# Side-chain preferences of a minibinder against a Pseudomonas DUF5064 protein

The target is a DUF5064 domain-containing protein from Pseudomonas, and the binder is a helical miniprotein of 88 residues.

Target sequence: MFEPGHFHRSNSVATADIPIYAIDLHYDIRQDAAEGSMLYMTLKGEIGGTAFEESFELHRDTAFNFASVVSRLSHKYGLPTSLVLISHEHEEFDLMFEDIRHRLDAHSGEPVDLDHLEKDGL

Starting binder sequence: MKELIKKIKEIIKKMKEKVDEEHEKKLVDYYLKKLDKLEEKVEKEESEEQELYFVSLILNIYNQFKYQGFPEEDLDRILFLVYDYFNN

Modelled complex:
């Protein structure tokens, strides 16, 4: 389920390979005096009964890597690699990408600063 | 996993030939260097930590290149190769 600024995903039934999980992603665009426009995200979740919360930030020109950061964190806390890889093809991620693109006033093909990739752990 | 990394590097090198801007070529070289370093580590020792890093690195490449306007067909091939590796 997606609405501007918030993404939620869960299941209600565990399988042999996929635990019961719920994740919530909240995001906002903030202006940093030194770094410019930043994407701030908080991932809150419960996977297999273990609750967690992680926050991270990405520069404007690296912001579309939020999906890879969310995937890495979700895997760290118990989601299988196959589910992590498939989630990138989900329609709701496309809606989130478009909302973030609009808020950042970002355009496809704009140069990325390699230092931002390094600073953001990408 | 070493052979998978080699296949992915070949796809990315071919994408470098398809892009015209210098900043695009530099971005490709940035990630080819990371893949080279991972390939060296996997050759000496393969671990779950390296697999987690590999998946993260592939997703970084996929999402950043997609935003830069790299050929989606090639990016989809990369993602399918990784998925196939972990599910077969």
């Amino acid at each position: 389920m997606f609405e501007p600024g918030h993404f939620h995903r869960s299941n209600s039934v565990a399988t042999a390979d996929i635990p019961i999980y719920a994740i919530d992603l909240h995001y906002d665009i903030r202006q940093d005096a030194a770094e410019g426009s930043m994407l701030y995200m908080t991932l809150k979740g419960e996977i297999g009964g273990t609750a967690f919360e992680e926050s991270f930030e990405l520069h404007r020109d690296t912001a579309f890597n939020f999906a890879s950061v969310v995937s890495r964190l979700s895997h760290k806390y118990g989601l299988p690699t196959s589910l992590v890889l498939i989630s990138h093809e989900h329609e709701e991620f496309d809606l989130m990408f478009e909302d973030i693109r609009h808020r950042l006033d970002a355009h496809s093909g704009e140069p990325v600063d390699l230092d931002h990739l390094e600073k953001d752990g990408l | 996993m070493k052979e998978l990394i080699k296949k992915i590097k070949e796809i990315i090198k071919k994408m470098k030939e398809k892009v015209d801007e210098e900043h695009e070529k530099k971005l490709v070289d940035y990630y080819l260097k990371k893949l080279d370093k991972l390939e060296e580590k996997v050759e000496k020792e393969e671990s779950e930590e390296q697999e987690l890093y590999f998946v993260s690195l592939i997703l970084n490449i996929y999402n950043q290149f997609k935003y830069q306007g790299f050929p989606e067909e090639d990016l989809d091939r990369i993602l399918f190769l990784v998925y196939d590796y972990f599910n077969n």

The site combines helical target residues, including S68, R72, H75 and E118, with loops around N65, L85 and H107–V112. The binder's third helix makes most of the initial contacts, flanked by the second and fourth. All structures and outcomes described here are model predictions, and none has been tested experimentally. Each variant carries one mutation and is compared with the parent, the best design up to that point.

## 1. Y67→Q

Y67→Q, in the third helix, is expected to strengthen binding. The tyrosine lies against target F64, A106 and H107. Glutamine gives up the packing on the latter two, but retains the F64 contact and the hydrogen bonds to target H107, S108 and G109. It also adds a hydrogen bond to target R101, suggesting that a flexible amide suits this polar spot better than a ring. The mutation is carried forward.

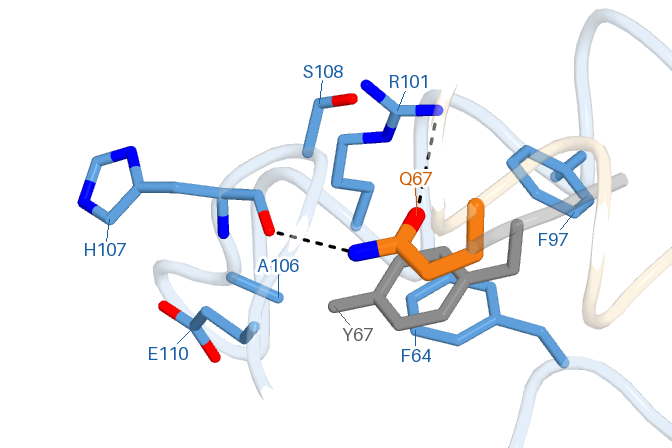
Y67→Q beside target F64, R101 and H107, with the old side chain gray, the new one orange and target residues blue. The close-ups each come from a single predicted structure, whose polar contacts are dashed; the text follows the consensus of the predictions, so the two can differ.

## 2. E48→M

Variant E48→M behaves in the model as a poorer binder than the parent. The glutamate, near the start of the third helix, hydrogen-bonds to target H75, whereas methionine finds no lasting contact. Losing that polar partner is a plausible cause, and E48 stays.

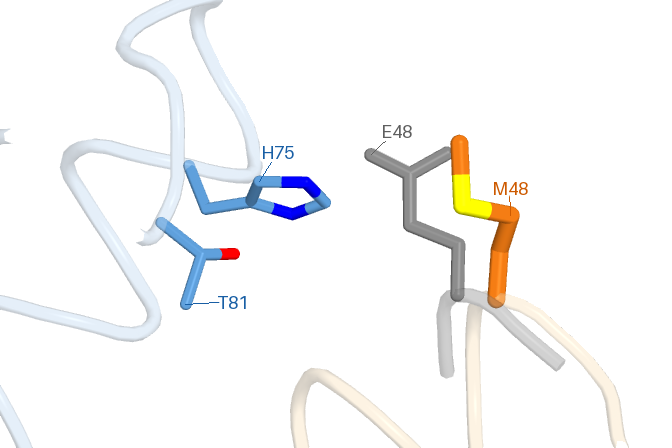
E48→M with target H75 and T81.

## 3. Q68→Y

The Q68→Y form is predicted to grip the target less tightly. Q68, late in the third helix, hydrogen-bonds to the backbone of target E110. Tyrosine instead packs against E110 and bonds to target G109 through its main chain, while binder Q67 loses its bond to target H107. The ring appears to disturb the polar fit along this loop, and is not retained.

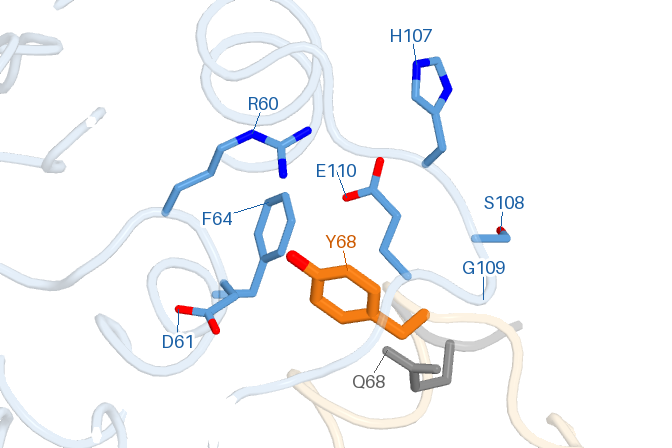
Q68→Y beside target H107, S108, G109 and E110.

## 4. N60→L

In the N60→L variant, the computed interaction with the target is greatly weakened. N60, midway along the third helix, touches target N65 and L122 and hydrogen-bonds to target S68. Leucine reaches all three, but its side chain cannot form the bond, and binder Y31 also loses its bond to target N65. A similar size is evidently not enough among these polar groups, so N60 is kept.

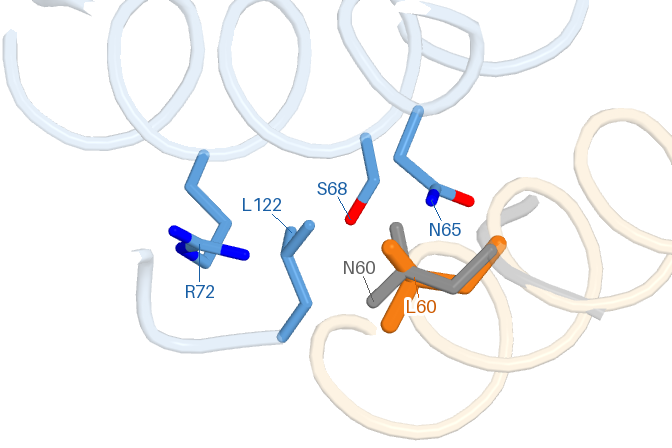
N60→L among target N65, S68 and L122.

## 5. Q64→I

Predicted binding after Q64→I is worse than that of the parent. One turn beyond N60, the glutamine rests on target N65 and hydrogen-bonds to the backbone of target D61. Isoleucine loses the D61 bond, although it adds packing on target V112 and a main-chain bond to N65. A short, branched hydrocarbon seems a poor substitute for a long amide here, and the parent stands.

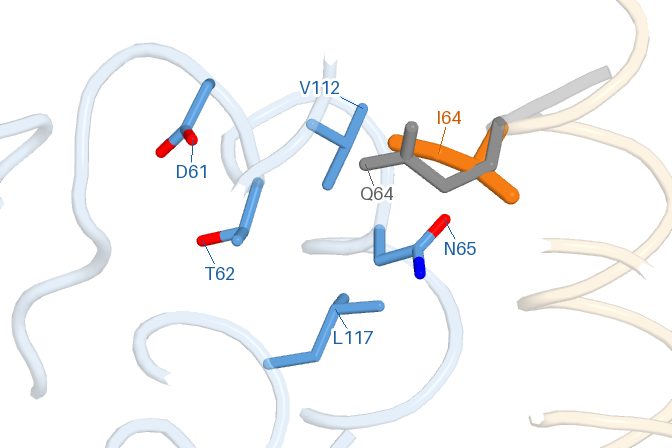
Q64→I near target D61, N65 and V112.

## 6. Q64→Y

The expectation is that Q64→Y weakens binding severely. Tyrosine exchanges the bond to target D61 for one to the T62 backbone, and spreads over target T62, F64, N65, V112, L117 and L122. Meanwhile, binder Y31 and N60 lose contacts with target N65. The ring may gain its broad footprint at its neighbours' expense. Both replacements thus point to glutamine's slim, polar shape as the better fit, and Q64 remains.

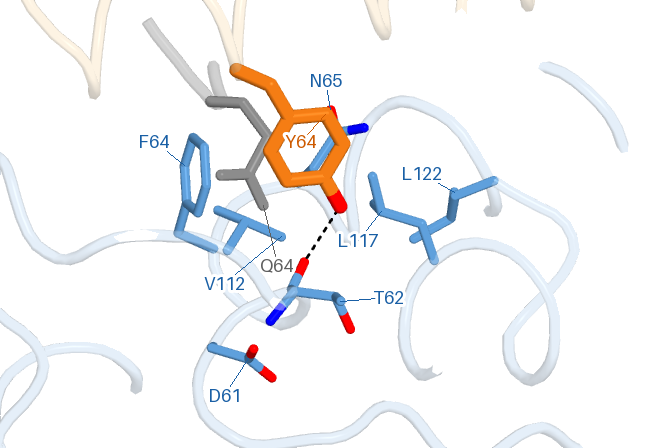
Q64→Y with target D61, T62, N65, V112 and L117.

## 7. N63→Y

Variant N63→Y is modelled as an improved binder. The asparagine, in the third helix, touches only target F64 and F97. Tyrosine extends this packing to target F66, A67, F93 and D94, and hydrogen-bonds to both the side chain and backbone of D94. It probably fills an aromatic pocket that asparagine leaves partly empty, with a partner available for its hydroxyl.

Elsewhere, binder K34 and Y53 gain contacts with target L122, while binder Y31 and Q64 lose their bonds to target N65 and D61, respectively. This variant becomes the parent.

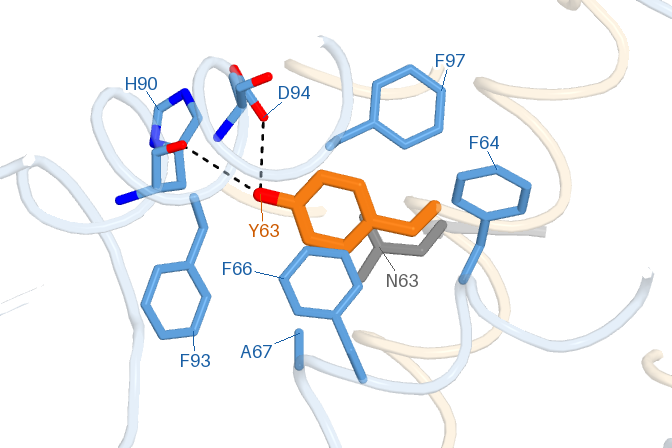
N63→Y among target F64, F66, F93, D94 and F97.

## 8. L52→Q

The L52→Q form is predicted to hold the target about as tightly as the parent. Leucine, early in the third helix, lies against target R72 and H75. Glutamine keeps the H75 contact and trades R72 for a hydrogen bond to target S71, while binder Y30 and K34 lose polar links to target E118. The gains and losses appear to balance, and L52 is retained.

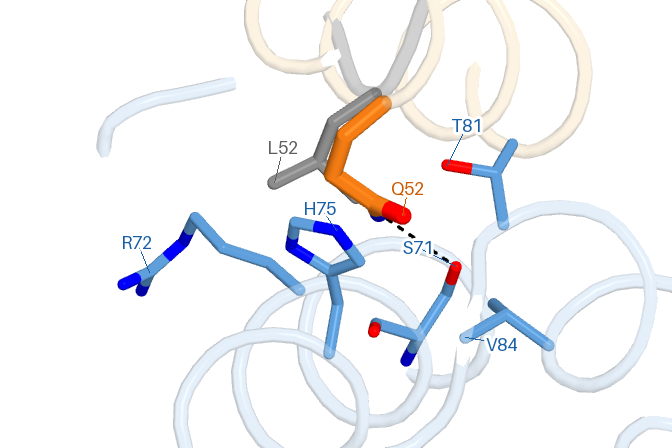
L52→Q beside target S71, R72 and H75.

## 9. L57→F

In the L57→F variant, the modelled interaction is weakened. L57, in the third helix, packs against the target's terminal residue, L122, which phenylalanine only grazes. Binder K34 also loses its bond to the L122 backbone. The rigid ring may fit this chain end less well than leucine does, and the mutation is dropped.

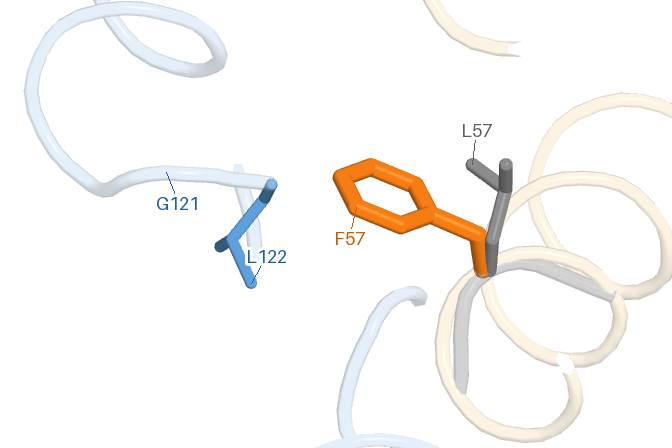
L57→F near target G121 and L122.

## 10. E48→R

Binding after E48→R is computed to be worse than the parent's. Like glutamate, arginine hydrogen-bonds to target H75, but the salt bridge between binder K34 and target E118 disappears. Taken with the methionine variant, this suggests that a bond to H75 is insufficient in itself, and that glutamate's negative charge or geometry matters. E48 again stays.

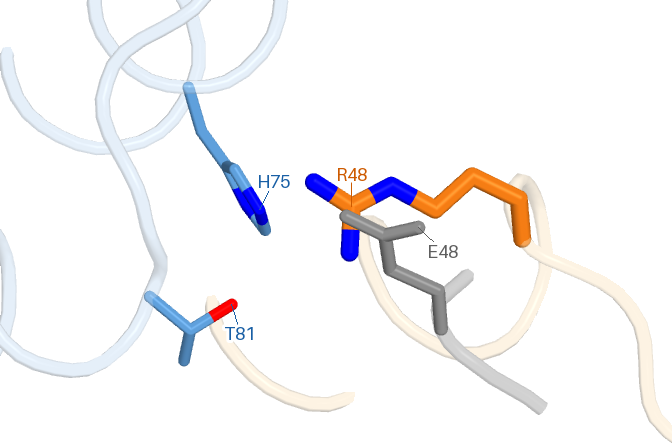
E48→R with target H75 and T81.

## 11. L52→W

L52→W is expected to weaken binding. Tryptophan touches the same target residues as leucine, R72 and H75, while binder S56 loses its contact with R72. Since glutamine is tolerated here, the difficulty may be bulk that brings no new partner. The parent is unchanged.

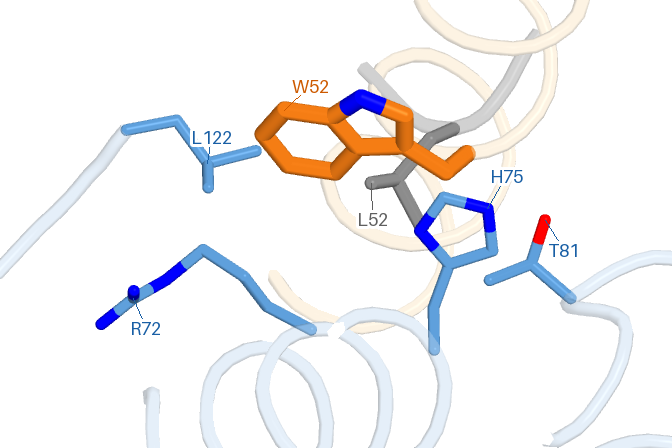
L52→W beside target R72 and H75.

## 12. K34→M

Variant K34→M behaves as a compromised binder in the prediction. From the second helix, lysine forms a salt bridge with target E118 and a hydrogen bond to the target L122 backbone. Methionine has a similar shape but no charge, and makes no persistent contact. Binder Y30 also loses its hold on E118. The acidic end of the target probably favors a positive partner, so K34 is kept.

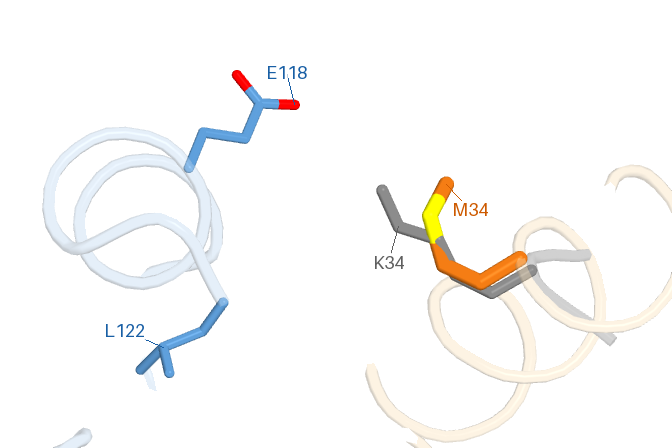
K34→M with target E118 and L122.

## 13. Y83→T

The Y83→T form grips the target about as firmly as the parent in the model. Both side chains touch target S87 from the fourth helix, so the ring seems to add little. With no clear advantage to threonine, Y83 remains.

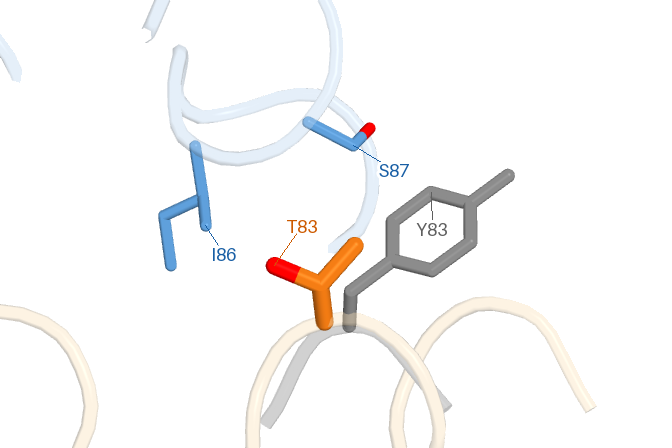
Y83→T beside target I86 and S87.

## 14. S56→E

In the S56→E variant, the predicted interaction is strengthened. Serine, in the third helix, contacts target R72 and L122, whereas glutamate lies along target S68 and R72. An acid near arginine is electrostatically reasonable, although no salt bridge is seen.

The second helix also changes its contacts. Binder Y30 packs on target L122, and binder Y31 hydrogen-bonds to target N65 and the L122 backbone, while binder K34 and Y53 release L122. The benefit may therefore be partly indirect. The mutation is carried forward.

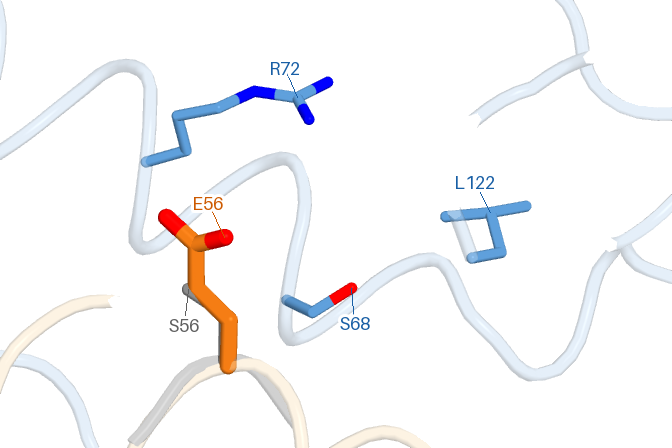
S56→E with target S68, R72 and L122.

## 15. K66→P

Modelled binding after K66→P falls below that of the parent. Lysine, late in the third helix, packs against target F97. Proline loses this contact and makes a main-chain bond to target S108, while binder H23 and Y31 lose hydrogen bonds to the target. Because proline lacks a backbone NH, it may distort the helix and spread the damage. K66 is retained.

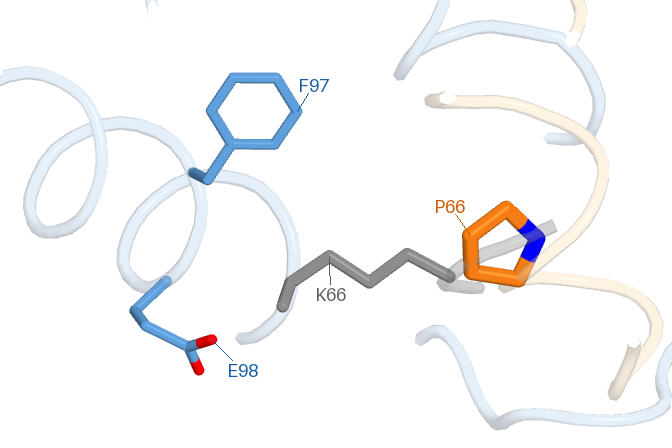
K66→P near target F97 and E98.

## 16. Y31→A

The prediction is that Y31→A weakens binding sharply. From the second helix, tyrosine packs on target L122 and hydrogen-bonds to both its backbone and target N65. Alanine keeps none of these contacts, and binder Q67 also loses its bond to target R101. In this parent, Y31 appears to tie two parts of the target together, although the variant does not separate the roles of ring and hydroxyl. The tyrosine stays.

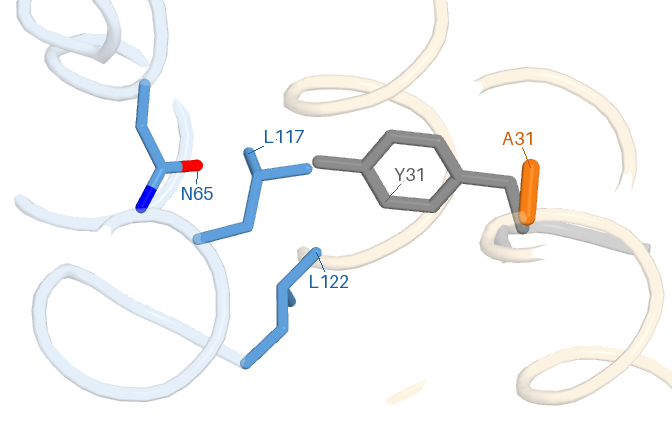
Y31→A with target N65, L117 and L122.

## The final design and the preferences of the target

The best design combines Y67→Q, N63→Y and S56→E. It is predicted to bind far better than the starting design, and its interface is modelled with confidence.

Final binder sequence: MKELIKKIKEIIKKMKEKVDEEHEKKLVDYYLKKLDKLEEKVEKEESEEQELYFVELILNIYYQFKQQGFPEEDLDRILFLVYDYFNN

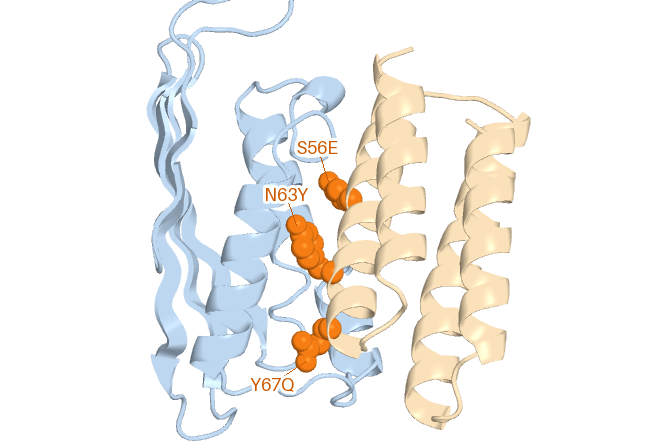
The final complex, with the target pale blue, the binder pale orange and the side chains that differ from the start as orange spheres.

The predictions favor an interface carried by the third helix. Binder position 63 suits a tyrosine that reaches target F64, F93 and F97 and bonds to D94. Around it, amides are preferred: binder N60 for target N65 and S68, Q64 for D61 and N65, Q67 for R101 and the H107 loop, and Q68 for the E110 backbone. Glutamates are favored at binder positions 48 and 56, facing target H75 and R72. On the second helix, the model favors Y31 between target N65 and L122, and lysine at 34, although K34 is not among the final design's contacts.

Binder positions 52 and 83 allow some latitude, accepting glutamine and threonine, respectively. The predictions argue against hydrophobic replacements for the amides, larger rings at 52 or 57, proline at 66, and removal or reversal of the charge at 48. An added ring is favored only at 63, where it finds both an aromatic pocket and a hydrogen-bonding partner.